# Redesigning an antibody Fv against a Microbacterium multi-ubiquitin domain-containing protein

The starting design is an antibody Fv whose VH and VL chains sit against a helix and a neighboring strand of the target, a multi-ubiquitin domain-containing protein from Microbacterium. All structures here are computer models, and their effects on binding are predicted rather than measured.

Target sequence: MSSTITEKVKNRVVSVTVNRKPVDLPDKHVTGRVIKESAIAQGVAIGLDFQLSEKKGAKFHPVADTDTITVQNGDEFRAVTGEDNS

Starting design: VH: QVHLEESGGGLVKPGGSLRLSCVASGFTFSRYYMSWIRQAPGKGLEWLSYITPNSNFISNADSMKGRFTISRDNARSSLYLQVHSLRVEDTAVYYCARNDFSPGGDGLFIAHWGQGTLVTVSS VL: QSALTQPPSASGTPGQRVTISCSGSSSNIGVLGAHWYQQLPGTAPKLLIYSNNNRASGVPDRFSGSRSGTSASLAISGLRSEDEADYYCAALDVSRITIVFGTGTKVTVL

Here is the predicted structure of the unmutated complex.
Amino acid sequence: MSSTITEKVKNRVVSVTVNRKPVDLPDKHVTGRVIKESAIAQGVAIGLDFQLSEKKGAKFHPVADTDTITVQNGDEFRAVTGEDNS
Amino acid sequence: QVHLEESGGGLVKPGGSLRLSCVASGFTFSRYYMSWIRQAPGKGLEWLSYITPNSNFISNADSMKGRFTISRDNARSSLYLQVHSLRVEDTAVYYCARNDFSPGGDGLFIAHWGQGTLVTVSS
Amino acid sequence: QSALTQPPSASGTPGQRVTISCSGSSSNIGVLGAHWYQQLPGTAPKLLIYSNNNRASGVPDRFSGSRSGTSASLAISGLRSEDEADYYCAALDVSRITIVFGTGTKVTVL
Repeated sequence: MSSTITEKVKNRVVSVTVNRKPVDLPDKHVTGRVIKESAIAQGVAIGLDFQLSEKKGAKFHPVADTDTITVQNGDEFRAVTGEDNS
Repeated sequence: QVHLEESGGGLVKPGGSLRLSCVASGFTFSRYYMSWIRQAPGKGLEWLSYITPNSNFISNADSMKGRFTISRDNARSSLYLQVHSLRVEDTAVYYCARNDFSPGGDGLFIAHWGQGTLVTVSS
Repeated sequence: QSALTQPPSASGTPGQRVTISCSGSSSNIGVLGAHWYQQLPGTAPKLLIYSNNNRASGVPDRFSGSRSGTSASLAISGLRSEDEADYYCAALDVSRITIVFGTGTKVTVL
């Protein structure tokens, strides 16, 4: 694995989607809480109490507020009320 | 070391326009939200606008009402504020600022400030 | 919807404790908390406290912050003459997606 790949990831903005809207993230290593706060700060209509999940393949996996995950450009998230998921 | 240096202020007549610039160094500029804040003489702080790293979202205070436009050039590590139709009440020191998120996720705050550039609107 | 409310002034003698309140709403402080900035005379503001109670690098531990509901508080213990400055709270307002500053508090020593 070359240092070029690490340098490009380090120097690039990571943009994901939350509820199909683009959200720029402050780092490639972020918590679920930071993903939701970033989405709110960028006009996505969610609350901090919404349940976040990440699409991996055909399925969505829960991301807790305290989970630290590594994100890449184009990663897809959904945030919905907890009532919808129970 | 984070450094933010504003320029482009000066004396301008009412109705005039200015382009304020801010050159950033000491950090990866393209990874951060950036803000403009102003402070009229003897008055408090007024946030004007922020712009996301990819410019995908811009938020403006109501007071800007289409007269001010924030933009950035990540290749030049530069933030801009285009100000139009200036009024005497726009006289202020204009600050460039870097916004950070808390590591624990408890909000967006202003981590670093420039020293400001003075805009004086006077006939 | 414009500014967070702070008292215009606060004062104390050296060594005393001074507190500064910041009153917000359920759309700002109540959601993401508050941050505090110090502005010494003739200078740019600088970050003092972020996310309610975290001190910025180099800030002495005699500065502390807290949040209760929709209000925040900054405390300065062991007041010193160099603490004479203007203090501003701030928060993101999620209903308008704007950053709002408090009205500012001038702290006077003696």

Numbering runs sequentially along each chain, with no antibody scheme applied. CDR-H2 gathers around the target's strand residue D24, while CDR-H1 reaches its loop residue D27. The target helix, including E37, I40, A41 and Q42, meets both VH and VL. Each step is compared with the current lead, initially this design.

## Step 1: VH T52I and VL L32R

VH T52 hydrogen-bonds to target D24 and packs against D24 and Q42. VL L32 rests on target E37 and L48. What happens with isoleucine and arginine in their places?

Result: The variant is predicted to bind much more weakly, and its placement is uncertain. Isoleucine lacks threonine's hydroxyl, and arginine brings charge to a partly hydrophobic patch. Either could be responsible.

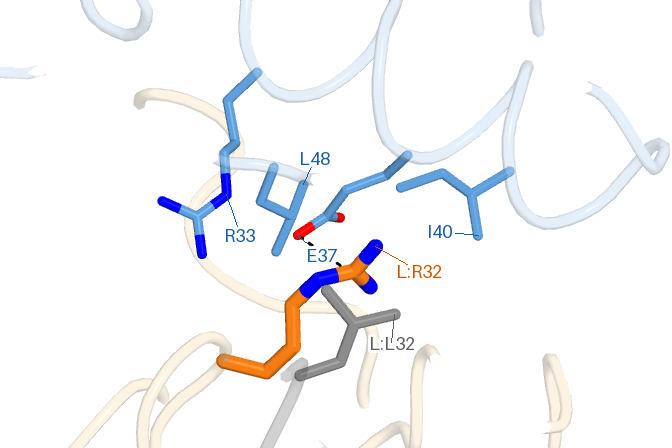
VL L32R near target E37, I40 and L48, with the old side chain gray, the new one orange and target residues blue. Only one of the repeated predictions is pictured each time, with dashes for its possible hydrogen bonds; the description keeps to bonds found in a majority of the models.

## Step 2: VH Y33R and VL I97L

VH Y33 packs against target A41 and Q42 and hydrogen-bonds to Q42. VL I97 also touches A41. How do arginine and leucine compare?

Result: Predicted binding is much weaker, with no reliable pose. Arginine may be a poor substitute for a ring against the helix, and leucine's different branching may fit less well beside A41.

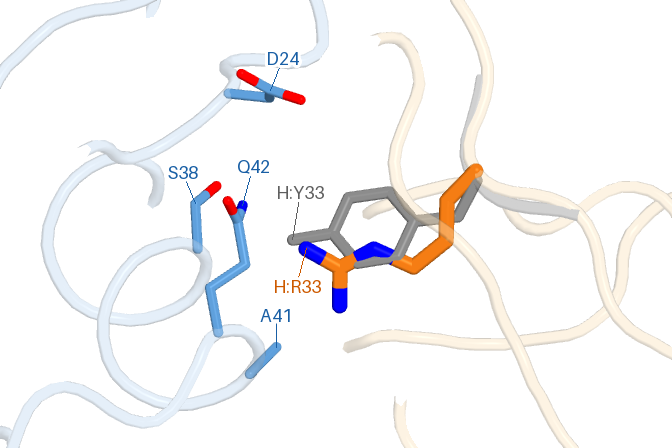
VH Y33R, overlaid on the lead's pose, with target A41 and Q42.

## Step 3: VH F57I and G104Y

VH F57 covers target A41, Q42 and G43, where the helix ends. VH G104 only grazes target R33. What follows from removing one ring and adding another?

Result: This pair is predicted to bind far more weakly and has no dependable placement. Isoleucine may cover the helix end poorly, while tyrosine could restrict or crowd CDR-H3.

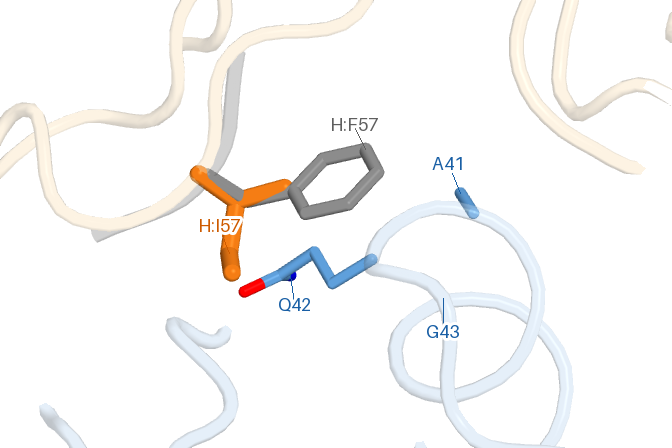
VH F57I, overlaid on the lead's pose, with target A41, Q42 and G43.

## Step 4: VH S30R and VL L32F

VH S30 lies at the edge of target V13, and VL L32 touches target E37 and L48. What do larger side chains do here?

Result: Predicted binding is about the same, so the lead stays. VH R30 still only brushes V13. VL F32 adds packing against target I40, but VH D106 loses its salt bridge to target R33. The gain and loss may cancel.

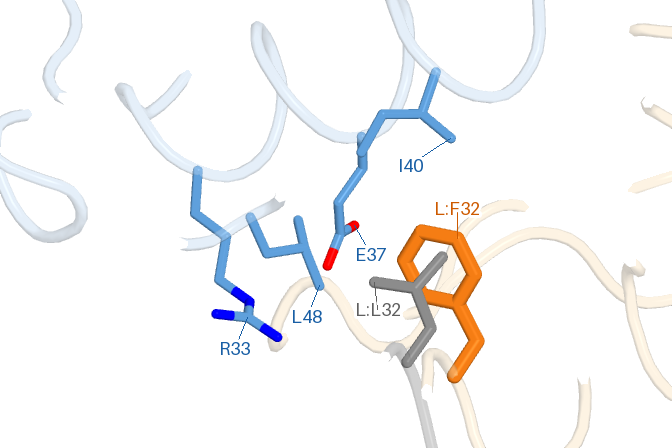
VL L32F with target R33, E37, I40 and L48.

## Step 5: VH G104R and G107T

VH G104 is just within reach of target R33, and the backbone of VH G107 hydrogen-bonds to target E37. How does CDR-H3 respond when both gain side chains?

Result: The variant is expected to bind much more weakly, and no clear pose emerges. Glycine permits backbone angles that other residues resist, so the loop may lose its shape. Arginine could also repel R33.

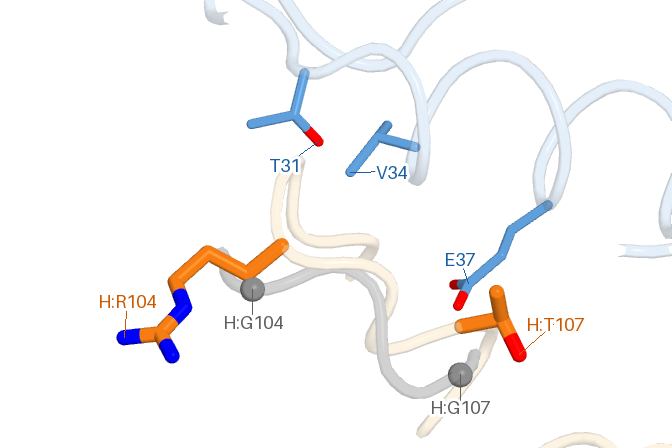
VH G104R and G107T, overlaid on the lead's pose, with target T31, V34 and E37.

## Step 6: VH F57L and D106H

VH F57 lies over the helix end. VH D106 forms a salt bridge with target R33 and a backbone hydrogen bond to target E37, although its charge sits near E37's like charge. What do leucine and histidine bring?

Result: Computed binding is far weaker, and the pose is unreliable. Histidine gives up the salt bridge, but step 4 lost that without a net cost, which casts suspicion on the missing ring at VH 57.

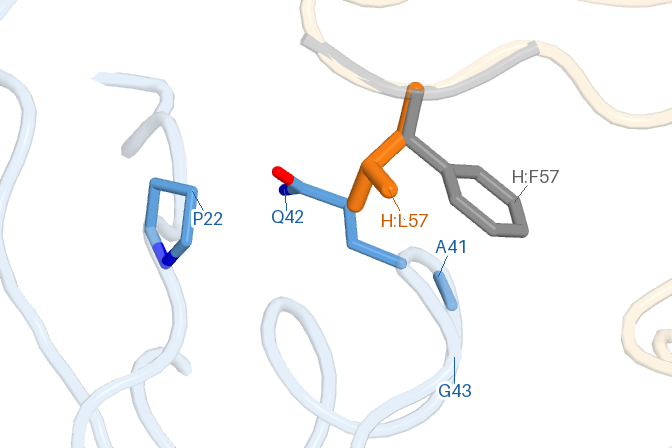
VH F57L, overlaid on the lead's pose, with target A41, Q42 and G43.

## Step 7: VH R31P and G107Y

VH R31 forms a salt bridge with target D27, and VH G107 bonds to target E37 through its backbone. What is the effect of proline and tyrosine?

Result: The design is predicted to bind more weakly, with its position in doubt. Proline removes the charge and constrains CDR-H1, while tyrosine replaces a glycine that CDR-H3 may need. Their effects cannot be separated.

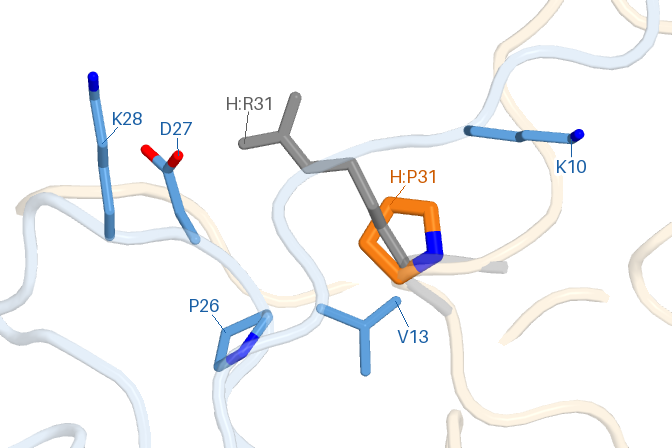
VH R31P with target V13, P26 and D27.

## Step 8: VH R31W, VH F101Y and VL I97V

VH R31 pairs with target D27, VH F101 packs against target E37 and S38, and VL I97 touches target A41. How do tryptophan, tyrosine and valine fare together?

Result: Predicted binding is essentially unchanged, and the lead is kept. VH W31 lies against target K10, R12 and V13, VH Y101 moves to P26, and VL V97 touches A41 and G43. VH T52 and G107 lose their hydrogen bonds, and VH N54 leaves V13. New packing may offset these losses, and the D27 salt bridge appears replaceable.

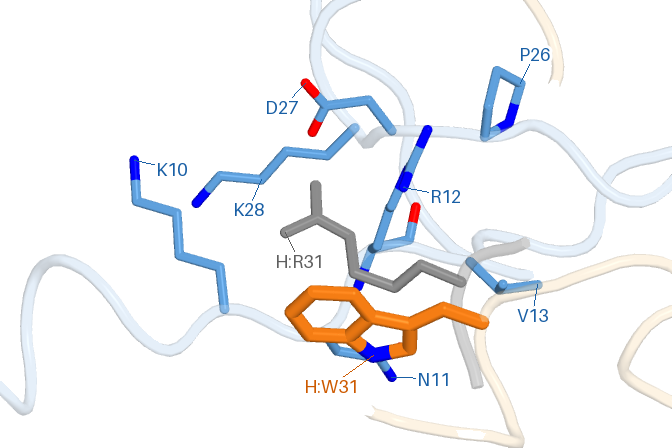
VH R31W with target K10, R12, V13 and D27.

## Step 9: VH F57I and VL I97V

VH F57 and VL I97 both contact target A41, with F57 extending across Q42 and G43. What if both shrink?

Result: The pair is predicted to bind much more weakly and yields no trustworthy pose. VL I97V was tolerated in step 8, whereas every aliphatic replacement of VH F57 has accompanied a large drop. The lost ring is the likelier cause.

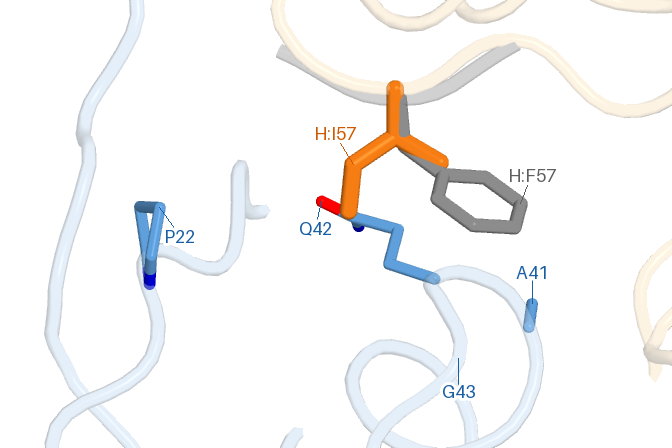
VH F57I, overlaid on the lead's pose, with target P22, A41, Q42 and G43.

## Step 10: VH G105K and VL I97L

VH G105 lightly touches target R33, V34 and E37, while VL I97 packs on target A41. How do lysine and leucine suit these sites?

Result: Far weaker binding is predicted, with no settled placement. Lysine could be repelled by R33, although E37 is also close. VL I97L appeared in step 2's drop too, so either change may be at fault.

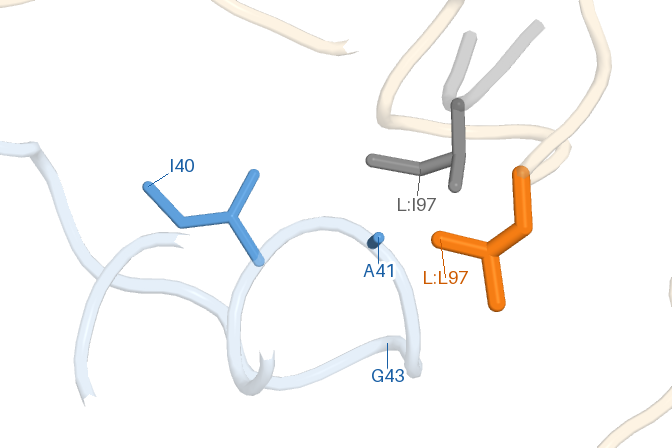
VL I97L with target I40, A41 and G43.

## Step 11: VH Y33T, VH T52R and VL I97G

VH Y33 contacts target A41 and Q42, VH T52 contacts D24 and Q42, and VL I97 contacts A41. What happens when two shrink and the third grows?

Result: The variant is predicted to bind much more weakly, and its pose is uncertain. Threonine and glycine probably strip packing from the helix, while arginine may be too long for the space between D24 and Q42.

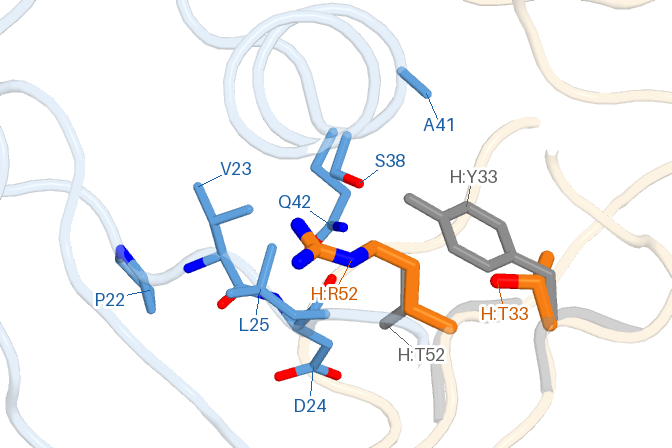
VH Y33T and T52R, overlaid on the lead's pose, with target D24, A41 and Q42.

## Step 12: VH N54S, VH D106P and VL L32F

VH N54 packs against target V13 and D24 and hydrogen-bonds to D24. VH D106 bridges to target R33 close to the acidic E37, and VL L32 touches E37 and L48. What do serine, proline and phenylalanine do?

Result: This design is predicted to bind more tightly and becomes the current lead, carrying all three changes forward. VH S54 keeps a hydrogen bond to D24, VH P106 packs against E37, and VL F32 also reaches I40. The backbone bond to E37 passes from VH G107 to G105, while VH T52 loses its D24 bond and VH F101 leaves E37.

Proline may help by removing charge repulsion and stiffening the loop. Since VL L32F brought no net gain in step 4, the VH changes probably contribute, though neither is isolated.

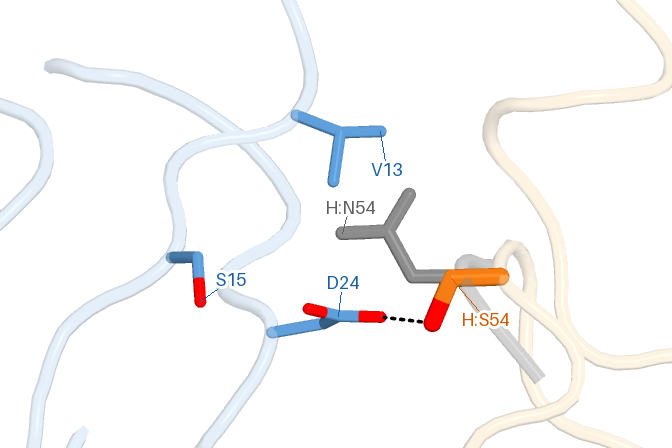
VH N54S with target V13, S15 and D24.

## Step 13: VH T28D and G105Y

In the current lead, VH T28 packs against target V9, and the backbone of VH G105 bonds to target E37. How do aspartate and tyrosine compare?

Result: Tighter binding is predicted, and both changes enter the lead. VH Y105 retains the backbone bond, while VH D28 only skims target K8 and N11. Attraction to K8 is possible, but the contacts do not explain the gain.

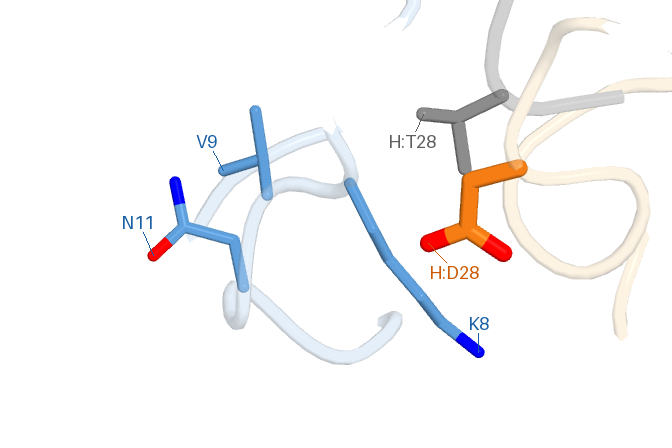
VH T28D with target K8, V9 and N11.

## Step 14: VH F57W and VL F32L

VH F57 now packs against target Q42 and G43, and VL F32 against E37, I40 and L48. What comes of enlarging the first and returning the second to leucine?

Result: The variant is predicted to bind more weakly, so the lead stands. VH W57 keeps its packing and hydrogen-bonds to the backbone of target A41, but VH Y33 loses contact with A41, and VL L32 no longer reaches I40. The lost packing may outweigh the new bond.

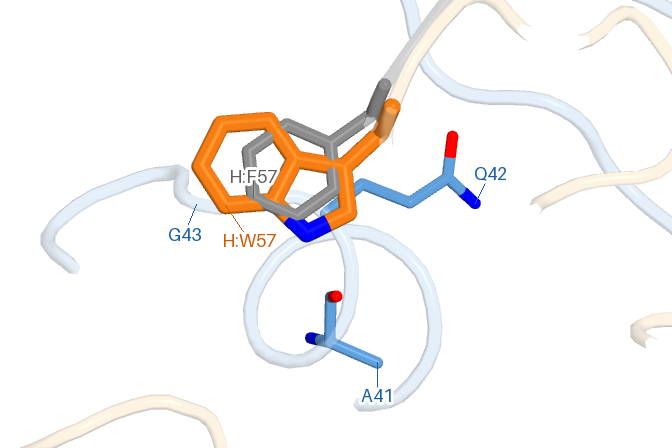
VH F57W with target A41, Q42 and G43.

## Step 15: VH Y33F and Y105D

VH Y33 packs against target A41 and Q42 and hydrogen-bonds to Q42. VH Y105 bonds to target E37 through its backbone. What follows when both tyrosines are replaced?

Result: The design is predicted to bind more tightly and takes over as the current lead with both changes. VH F33 keeps only the packing on Q42, and VH D105 hardly touches E37. These contacts leave the gain unexplained, though they suggest that neither hydrogen bond is essential.

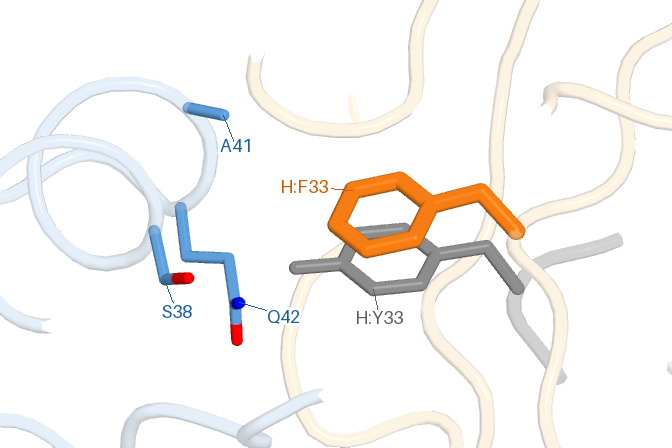
VH Y33F with target S38, A41 and Q42.

## Step 16: VH D28H and T52K

VH D28 grazes target N11, and VH T52 packs against target Q42. What do histidine and lysine do here?

Result: Predicted binding is much weaker, and the pose shifts. VH H28 has no stable target contact. VH K52 packs against D24 and Q42 and hydrogen-bonds to Q42 and the P22 backbone. VH R31 trades its bond to P26 for contacts with N11, while VH P53 loses its packing on D24 and VH S54 its backbone bond there. Lysine probably pushes CDR-H2 out of position, consistent with the drops seen alongside isoleucine and arginine at this site.

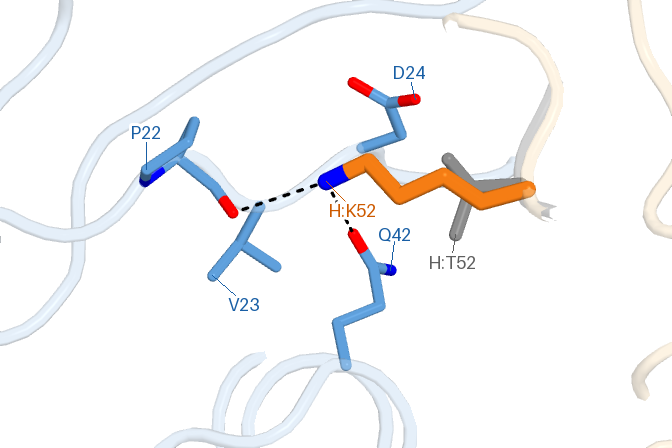
VH T52K with target P22, D24 and Q42.

## The final design

The best design comes from step 15. It carries VH T28D, Y33F, N54S, G105D and D106P, plus VL L32F. It is predicted to bind much more tightly than the start, with a confidently modelled interface.

Final sequence: VH: QVHLEESGGGLVKPGGSLRLSCVASGFDFSRYFMSWIRQAPGKGLEWLSYITPSSNFISNADSMKGRFTISRDNARSSLYLQVHSLRVEDTAVYYCARNDFSPGDPGLFIAHWGQGTLVTVSS VL: QSALTQPPSASGTPGQRVTISCSGSSSNIGVFGAHWYQQLPGTAPKLLIYSNNNRASGVPDRFSGSRSGTSASLAISGLRSEDEADYYCAALDVSRITIVFGTGTKVTVL

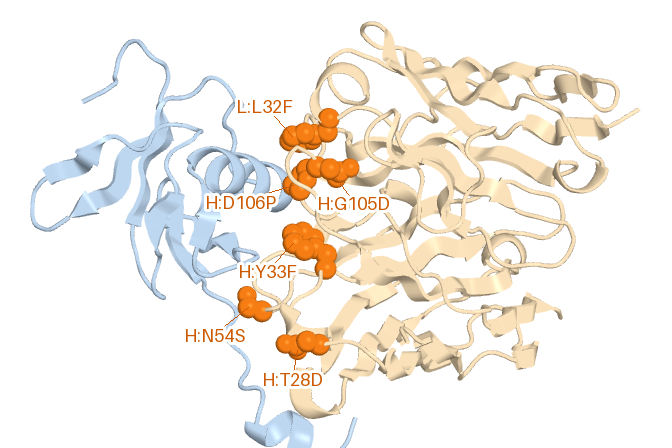
The final complex, with the target pale blue, the binder pale orange and side chains that differ from the start as orange spheres.

## What this target wants from a binder

The predictions favor compact polar residues around target D24, where VH S54 and N56 supply hydrogen bonds and VH P53 packs. Along the helix they favor rings and hydrophobic side chains: VH F33 and F57 on Q42, VH P106 on E37 and A41, VL F32 across E37, I40 and L48, VL V94 on I40, and VL L92 and I97 on A41. VH Y50 bonds to the A41 backbone, while VH R31 and F101 meet P26. The starting salt bridges appear dispensable.

Because changes came in groups, the warnings are inferences. The predictions argue against anything larger than threonine at VH 52, losing the ring at VH 33 or 57, leucine or glycine at VL 97, and replacing the glycines at VH 104 and 107. VH 105 accepts tyrosine or aspartate, but lysine there is suspect, as is arginine at VL 32.